Designing a nanobody against ribonuclease VapC

The target is ribonuclease VapC from Myxococcota, with this sequence: MFLVDTNIVSELPRPRPAMEVVRWLQRQPIIMLSVISVEELAFGVARAPVNRRAKLARWLDDLVEAARIVEVTEPIARAAGELRAAREIAGRRVAQADMLIAATALVHGFSLVTRNVRDFVECGVALIDPFED

The binder is a nanobody, which starts as: EVQLVESGGGLVQPGGSLRLSCTASGMTFVFLEMGWYRQAPGNQRELAATISMGGWTNYADSVKGRFTISRDKNTVYLQMNSLKPEDTAVYYCHLLRPSRSGGEIDYWGQGTQVTVSS

The two are predicted to dock like this:
């Protein structure tokens, strides 16, 4: 099972999305997203140029309707806090959102699909970058 | 199996309007491009309008300002206003997706006739 990071699905509404990403997503029976990714996408849509907002909002609605949205449960939140503390102790600063997404994948036993492999190194989650295919 | 079903063609007077629709079944909403091509008798099939997942559009010069393409999930619409006799053609729905073997694969509808005649 694959949890898809925000930066992978955000490729889709671009004028010329990377074919590798589109092909990879088409092979999946369902797109699985963290609820945290929905927050990040909604933020991006709200900040988009005015002439693009309605079209991107419609795209986001389509994505959310077609995807399985994975919620942040109490065990996921605990795991995310532990990951964030461990990485800070190791001298790394990582975004809270990234740790919530990584913890979601860990608790469910999912592989995380992302372009930002470096942000998730040493989190204990299996990583896939469709651009390296 | 991906299938494209078009509707909305017909006979209309010059200056009139028609709205074509095309629904793609057998796929998720993930694709490279959807749109409409047209073919008049004796001519090659030519692009009329295309739209991407993010709503990026492209139009042939001959239809700019008169045709508007839009999308709702797997259904694409072509609003054709101010129709001219030159717009008479079979209009084909088109879907572009990546192929399994690398590269791209085209899917075509069966076509719907648009006739603009006084």
């Amino acid at each position: 099972m694959f949890l898809v990071d925000t930066n992978i699905v955000s490729e889709l509404p671009r004028p010329r999305p990377a074919m590798e990403v589109v092909r990879w997503l088409q092979r999946q029976p369902i797109i699985m997203l963290s609820v945290i990714s929905v927050e990040e996408l909604a933020f991006g849509v709200a900040r988009a140029p005015v002439n693009r907002r309605a079209k991107l909002a419609r795209w986001l609605d389509d994505l959310v309707e077609a995807a399985r949205i994975v919620e942040v449960t109490e065990p996921i939140a605990r795991a995310a806090g532990e990951l964030r503390a461990a990485r800070e102790i190791a001298g790394r600063r990582v975004a809270q959102a990234d740790m919530l997404i990584a913890a979601t994948a860990l608790v469910h036993g999912f592989s995380l699909v992302t372009r930002n492999v470096r942000d998730f190194v040493e989190c204990g989650v299996a990583l896939i970058d469709p651009f390296e295919d | 199996e991906v299938q494209l079903v078009e509707s909305g063609g017909g006979l209309v007077q010059p200056g009139g309007s028609l709205r074509l629709s095309c629904t793609a079944s057998g796929m998720t909403f993930v694709f490279l491009e959807m749109g409409w091509y047209r073919q008049a008798p004796g001519n090659q099939r030519e692009l009329a309008a295309t739209i991407s997942m993010g709503g990026w559009t492209n139009y042939a010069d001959s239809v700019k300002g008169r045709f508007t393409i839009s999308r709702d999930k797997n259904t694409v619409y072509l609003q054709m206003n101010s129709l001219k006799p030159e717009d008479t053609a079979v209009y084909y729905c088109h879907l572009l997706r990546p192929s399994r073997s690398g590269g791209e694969i085209d899917y075509w509808g069966q076509g719907t006739q648009v006739t603009v005649s006084s």

The site on the target is mostly helical. It includes L12 and the loop after it, a helical stretch from M19 to R27, nearby Q28 and I31, and a second helical stretch from R52 to A66. Numbering runs sequentially along each chain and follows no antibody scheme, and CDR1 to CDR3 are the nanobody's binding loops. All structures and binding outcomes here are computed, and none comes from an experiment. Each variant is built on and compared with the current lead, initially the starting design.

Problem: What does V30W/R97D/G102E, spanning CDR1 and CDR3, do to the starting design?

Solution: Predicted binding is far weaker, and the starting design stays. Binder V30 rests against target L12, V22 and Q26, binder R97 against Q26, and binder G102 grazes target R23. The variant cannot be placed reliably. Tryptophan may be too large for valine's niche, though the new acids could also be responsible.

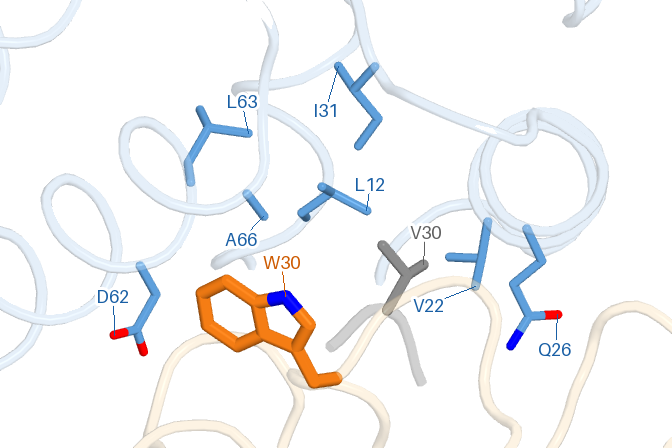
V30W is overlaid on the earlier pose near target L12, V22 and Q26, with the old side chain gray, the new one orange and target residues blue. The close-ups each come from a single predicted structure, whose polar contacts are dashed; the text counts only contacts that most of the models share.

Problem: How does the CDR3 charge reversal R100D fare?

Solution: Predicted binding is stronger, making this the current lead. Binder R100 only brushes target R23 and R27, whereas D100 forms a salt bridge and a backbone hydrogen bond with R27. An acid plausibly suits these arginines better than another positive charge does.

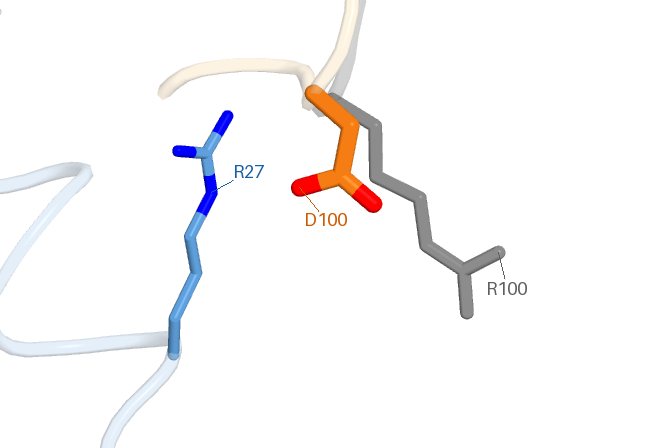
R100D is shown with target R27.

Problem: What follows from V30L/M53S/P98V, one substitution in each CDR?

Solution: The variant is predicted to bind more weakly and is dropped. Binder L30 keeps target L12, L25 and Q26 but loses V22. Binder M53 lies against target L12, while the smaller S53 merely skims W59. Binder V98 retains target M19, V22 and R23 and gains a backbone hydrogen bond to Q26, as binder S99 loses its bond to R23. Reduced hydrophobic contact is a likely cost.

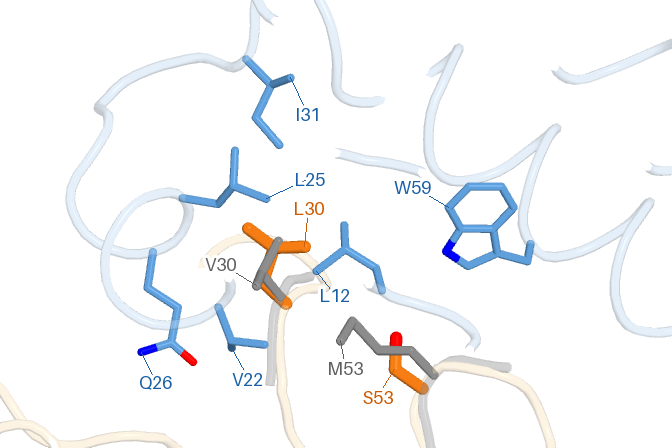
V30L and M53S appear with target L12, V22, L25, Q26 and W59.

Problem: What is the effect of S99W/E104T in CDR3?

Solution: Much weaker binding is predicted, so the current lead stands. There, the backbone of binder S99 hydrogen-bonds to target R23, and binder E104 lies against target M19. The variant has no dependable pose to show which substitution matters.

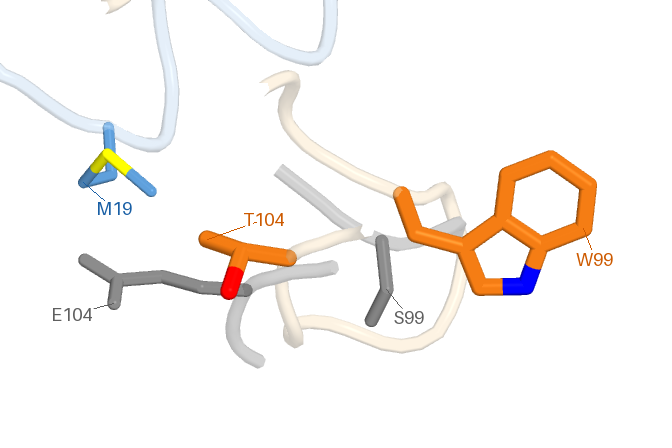
S99W and E104T are drawn with target M19.

Problem: How do the neighboring CDR3 substitutions R97L/P98M compare?

Solution: Predicted binding strengthens, and both are carried forward. Binder L97 still touches target Q26, without arginine's hydrogen bond. Binder M98 covers target M19, V22 and R23 as proline does and adds a backbone hydrogen bond to Q26, perhaps using the amide hydrogen that proline lacks. Binder M53 also reaches target W59. These gains apparently outweigh losing binder S99's bond to R23 and binder D100's salt bridge to R27.

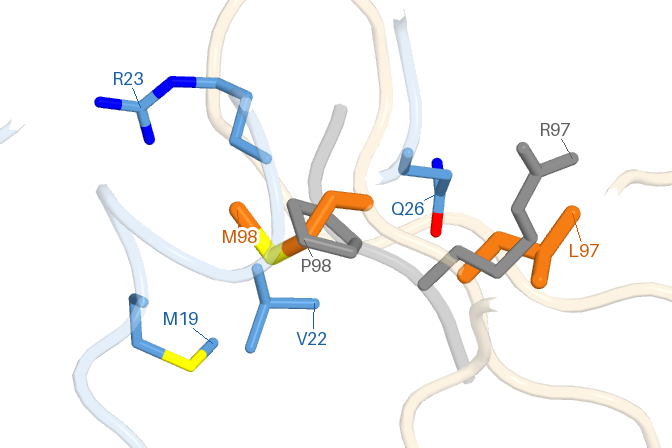
R97L and P98M are shown with target M19, V22, R23 and Q26.

Problem: What happens with T28P/G54L/S99I, across all three CDRs?

Solution: Computed binding is far weaker, and none is kept. In the current lead, binder T28 and S99 hardly meet the target, but the backbone of G54 hydrogen-bonds to target R52. No reliable pose emerges. Leucine may crowd that spot, or proline may distort CDR1.

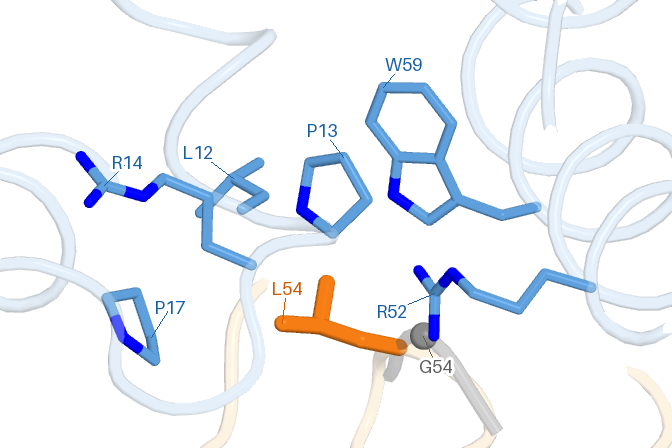
G54L appears among target L12, P13, R14, R52 and W59.

Problem: What does M53Y do alone in CDR2?

Solution: It makes predicted binding far weaker, so methionine stays. Binder M53 nestles against target L12 and W59, while the tyrosine variant cannot be positioned with confidence. A flexible nonpolar chain probably fits where a rigid ring does not.

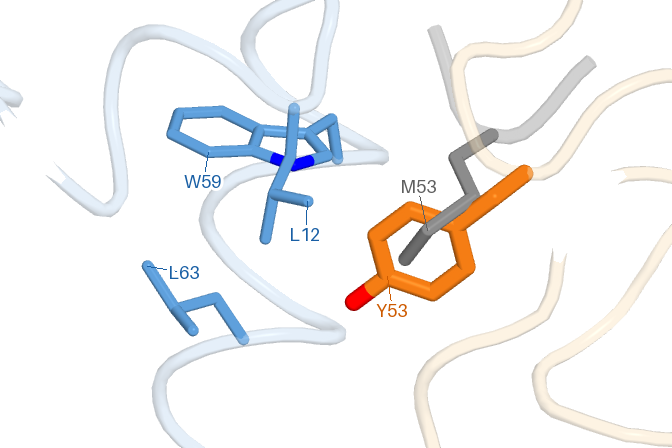
M53Y is drawn with target L12, W59 and L63.

Problem: How does G54D/L97T, in CDR2 and CDR3, turn out?

Solution: The pair is expected to bind much more weakly and is discarded. Binder G54 bonds to target R52 and binder L97 leans on target Q26, but their replacements have no trustworthy pose. An acid near R52 looks attractive, yet glycine's size or flexibility may matter more. L97T could also contribute.

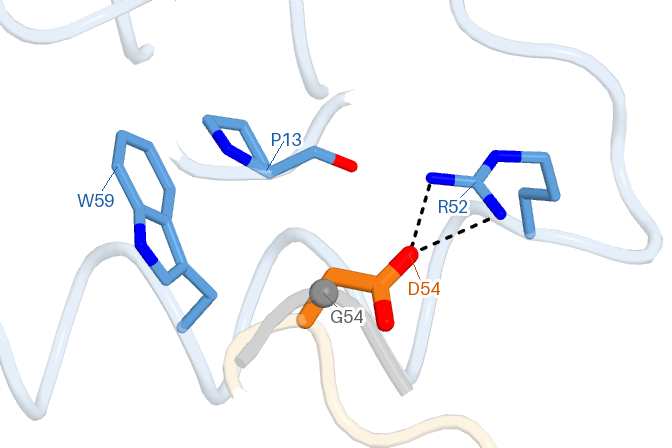
G54D is shown with target P13, R52 and W59.

Problem: What comes of V30L/F31P/G54K in CDR1 and CDR2?

Solution: Predicted binding weakens sharply, leaving the current lead in place. Binder V30 contacts target L12, L25 and Q26, binder F31 grazes Q26, and binder G54 bonds to target R52. The variant's placement is uncertain. Lysine might repel R52, and leucine or proline might upset the fit of CDR1.

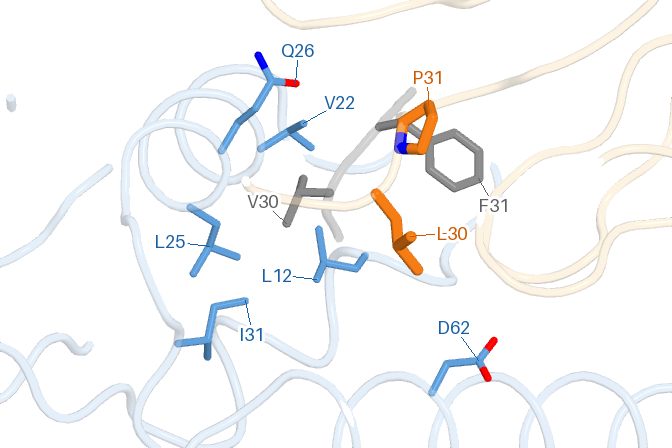
V30L and F31P are overlaid on the earlier pose near target L12, V22, L25 and Q26.

Problem: Where does G55D/S99Y/G102F, in CDR2 and CDR3, leave the design?

Solution: Modelled binding is far weaker, and the variant is set aside. Binder D55 trades glycine's backbone hydrogen bond to target K55 for packing there and a salt bridge to R58. Binder Y99 gains target M19 and a backbone bond to R23, while binder F102 finds no steady partner. Despite further gains elsewhere, binder V30 loses target L25, binder M53 loses target W59, and binder R71 loses its salt bridge to target D62. Those losses may outweigh the additions.

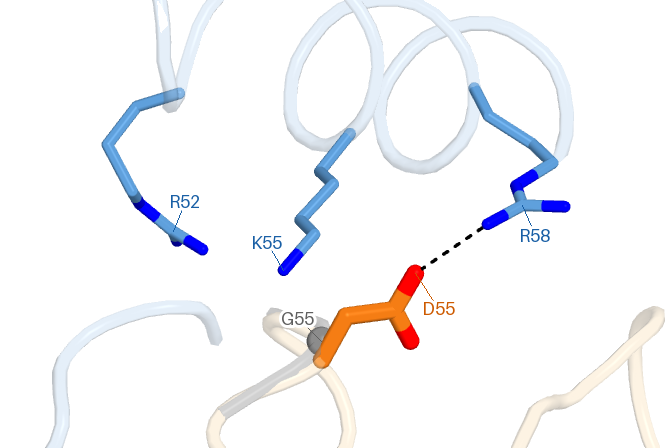
G55D appears with target R52, K55 and R58.

Problem: What does L32V/G54Y, in CDR1 and CDR2, produce?

Solution: Far weaker binding is computed, and neither is retained. Binder L32 touches target V22 and binder G54 bonds to target R52, but the variant has no convincing pose. Four different replacements of G54 now accompany large setbacks, suggesting a need for glycine, although none is tested alone.

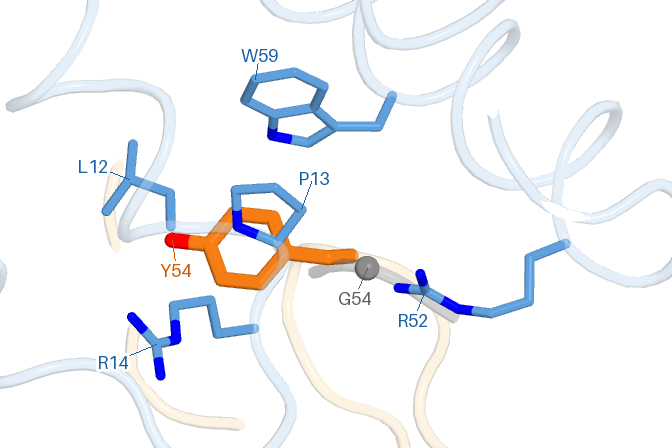
G54Y is drawn among target L12, P13, R14, R52 and W59.

Problem: How does the single CDR2 substitution G55Q perform?

Solution: Predicted binding is about the same, and the current lead keeps glycine. Binder Q55 lies against target K55 in place of glycine's backbone hydrogen bond, and binder D100 gains a backbone bond to target R27. The exchange seems roughly even.

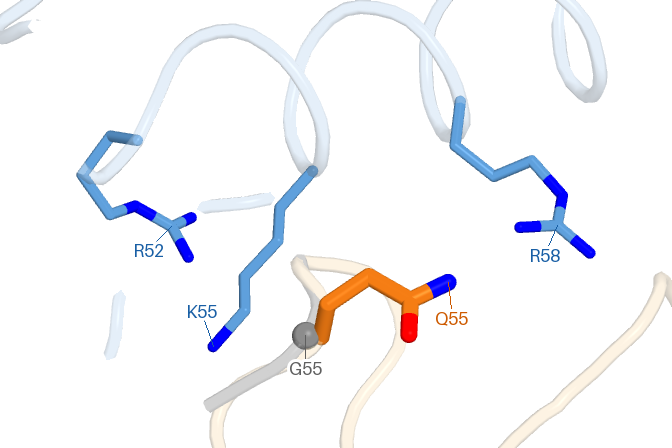
G55Q is shown with target R52, K55 and R58.

Problem: What results from T28N/M98V/E104K in CDR1 and CDR3?

Solution: Stronger binding is predicted, and this becomes the current lead. Where binder T28 only brushes the target, N28 hydrogen-bonds to the backbone of target L25, Q26 and Q28 and rests against Q26. Binder V98 preserves methionine's contacts, and K104 touches target M19 as glutamate does, while binder F29 loses target D62. Asparagine's amide suits exposed backbone and is the likeliest explanation, but no variant isolates it.

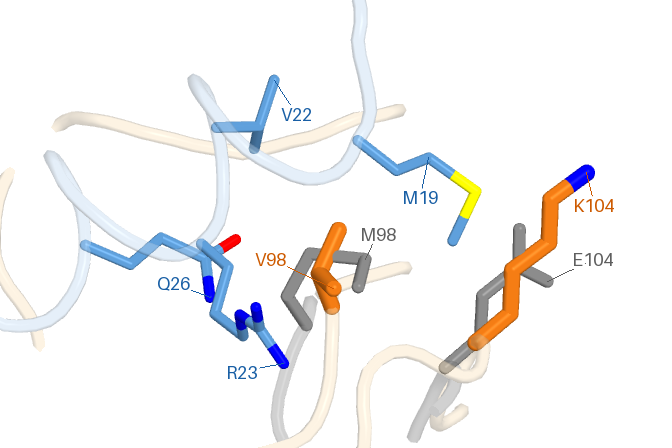
M98V and E104K appear with target M19, V22, R23 and Q26.

Problem: What does G102W/K104I do in CDR3?

Solution: Predicted binding becomes much weaker, so both are dropped. Binder W102 lies against target E20 and R23, where glycine makes little contact. However, binder I104 nearly loses target M19, and binder M53 loses target W59. The substitutions may shift the nanobody at the expense of CDR2.

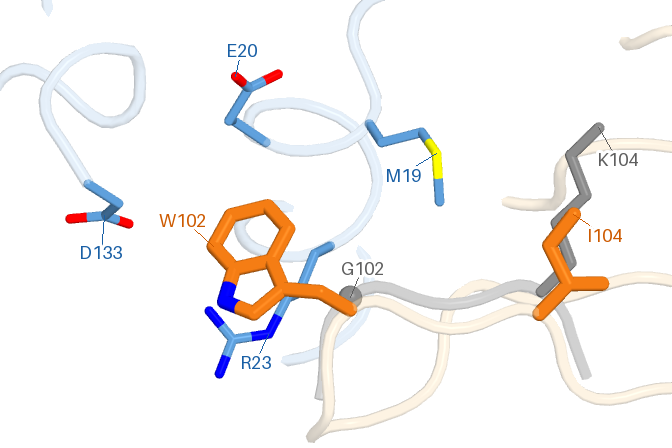
G102W and K104I are drawn with target M19, E20 and R23.

Problem: How does D100V/G102P, also in CDR3, fare?

Solution: The variant is modelled as binding far more weakly and is not adopted. Binder D100 now only skims target R23 and R27, and binder G102 skims target M19 and R23. Such light contacts do not explain the result, and the variant has no reliable pose. An altered loop shape is one possibility.

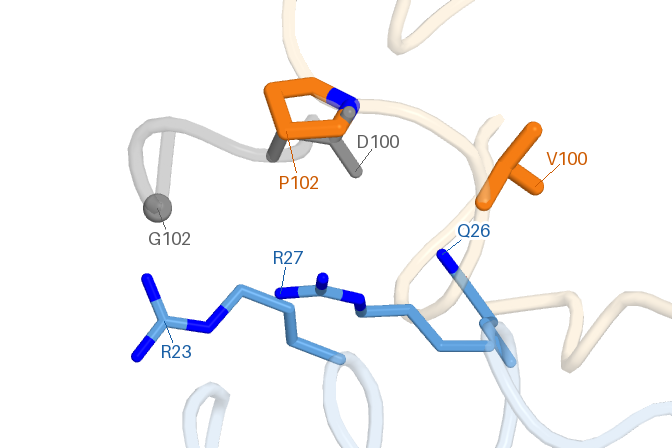
D100V and G102P are overlaid on the earlier pose near target R23, Q26 and R27.

Problem: What is the effect of N28V/G102E in CDR1 and CDR3?

Solution: Predicted binding is weaker, and the current lead holds. Neither new residue keeps steady contact with the target. Valine's side chain cannot make the hydrogen bonds that binder N28 forms with target L25, Q26 and Q28, a probable cost, though G102E may share the blame.

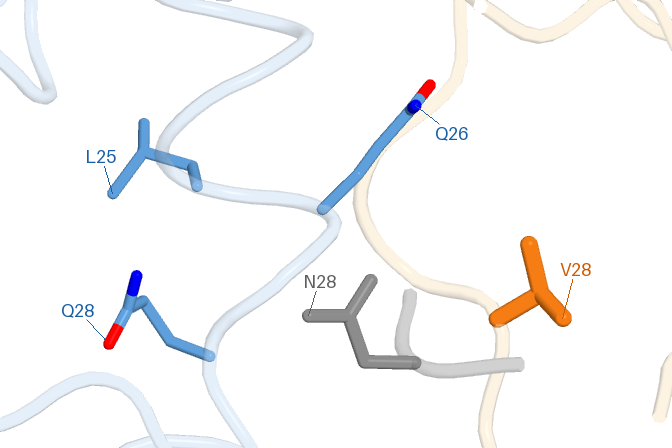
N28V is shown with target L25, Q26 and Q28.

The best design overall carries T28N/R97L/P98V/R100D/E104K, and its predicted binding is far stronger than the starting design's, with a confidently modelled interface. Its sequence is: EVQLVESGGGLVQPGGSLRLSCTASGMNFVFLEMGWYRQAPGNQRELAATISMGGWTNYADSVKGRFTISRDKNTVYLQMNSLKPEDTAVYYCHLLLVSDSGGKIDYWGQGTQVTVSS

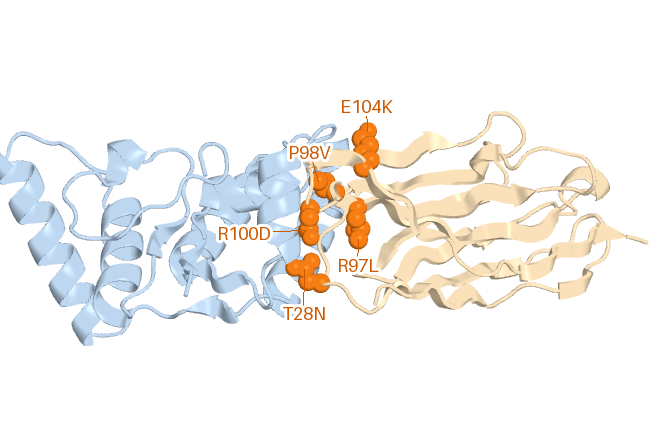
The final complex is shown with the target pale blue, the binder pale orange and side chains that differ from the start as orange spheres.

The predictions favor moderately sized nonpolar side chains against this target's helices. Binder V30 covers target L12, V22, L25 and Q26, flexible binder M53 spans target L12 and W59, and binder V98 covers target M19, V22 and R23, where methionine also serves. Binder L32 and L97 flank these contacts. Binder aromatics F29, against target I31, L63 and A66, and W56, against target P15 and R52, also take part but are never varied.

Among polar contacts, the predictions favor an amide at binder position 28 facing the target's backbone, a backbone hydrogen bond from binder 98 to target Q26, and glycine at binder 54 beside target R52. Aspartate is preferred to arginine at binder 100, although its salt bridge does not persist. The nanobody's framework residues R71 and K73 pair with target D62 and E65.

The predictions argue against tyrosine at binder 53 and, less certainly because the substitutions come in groups, against enlarging binder V30 or replacing binder G54, S99 or G102. New contacts at the edge appear to be a poor trade when binder M53 loses its hold on target W59.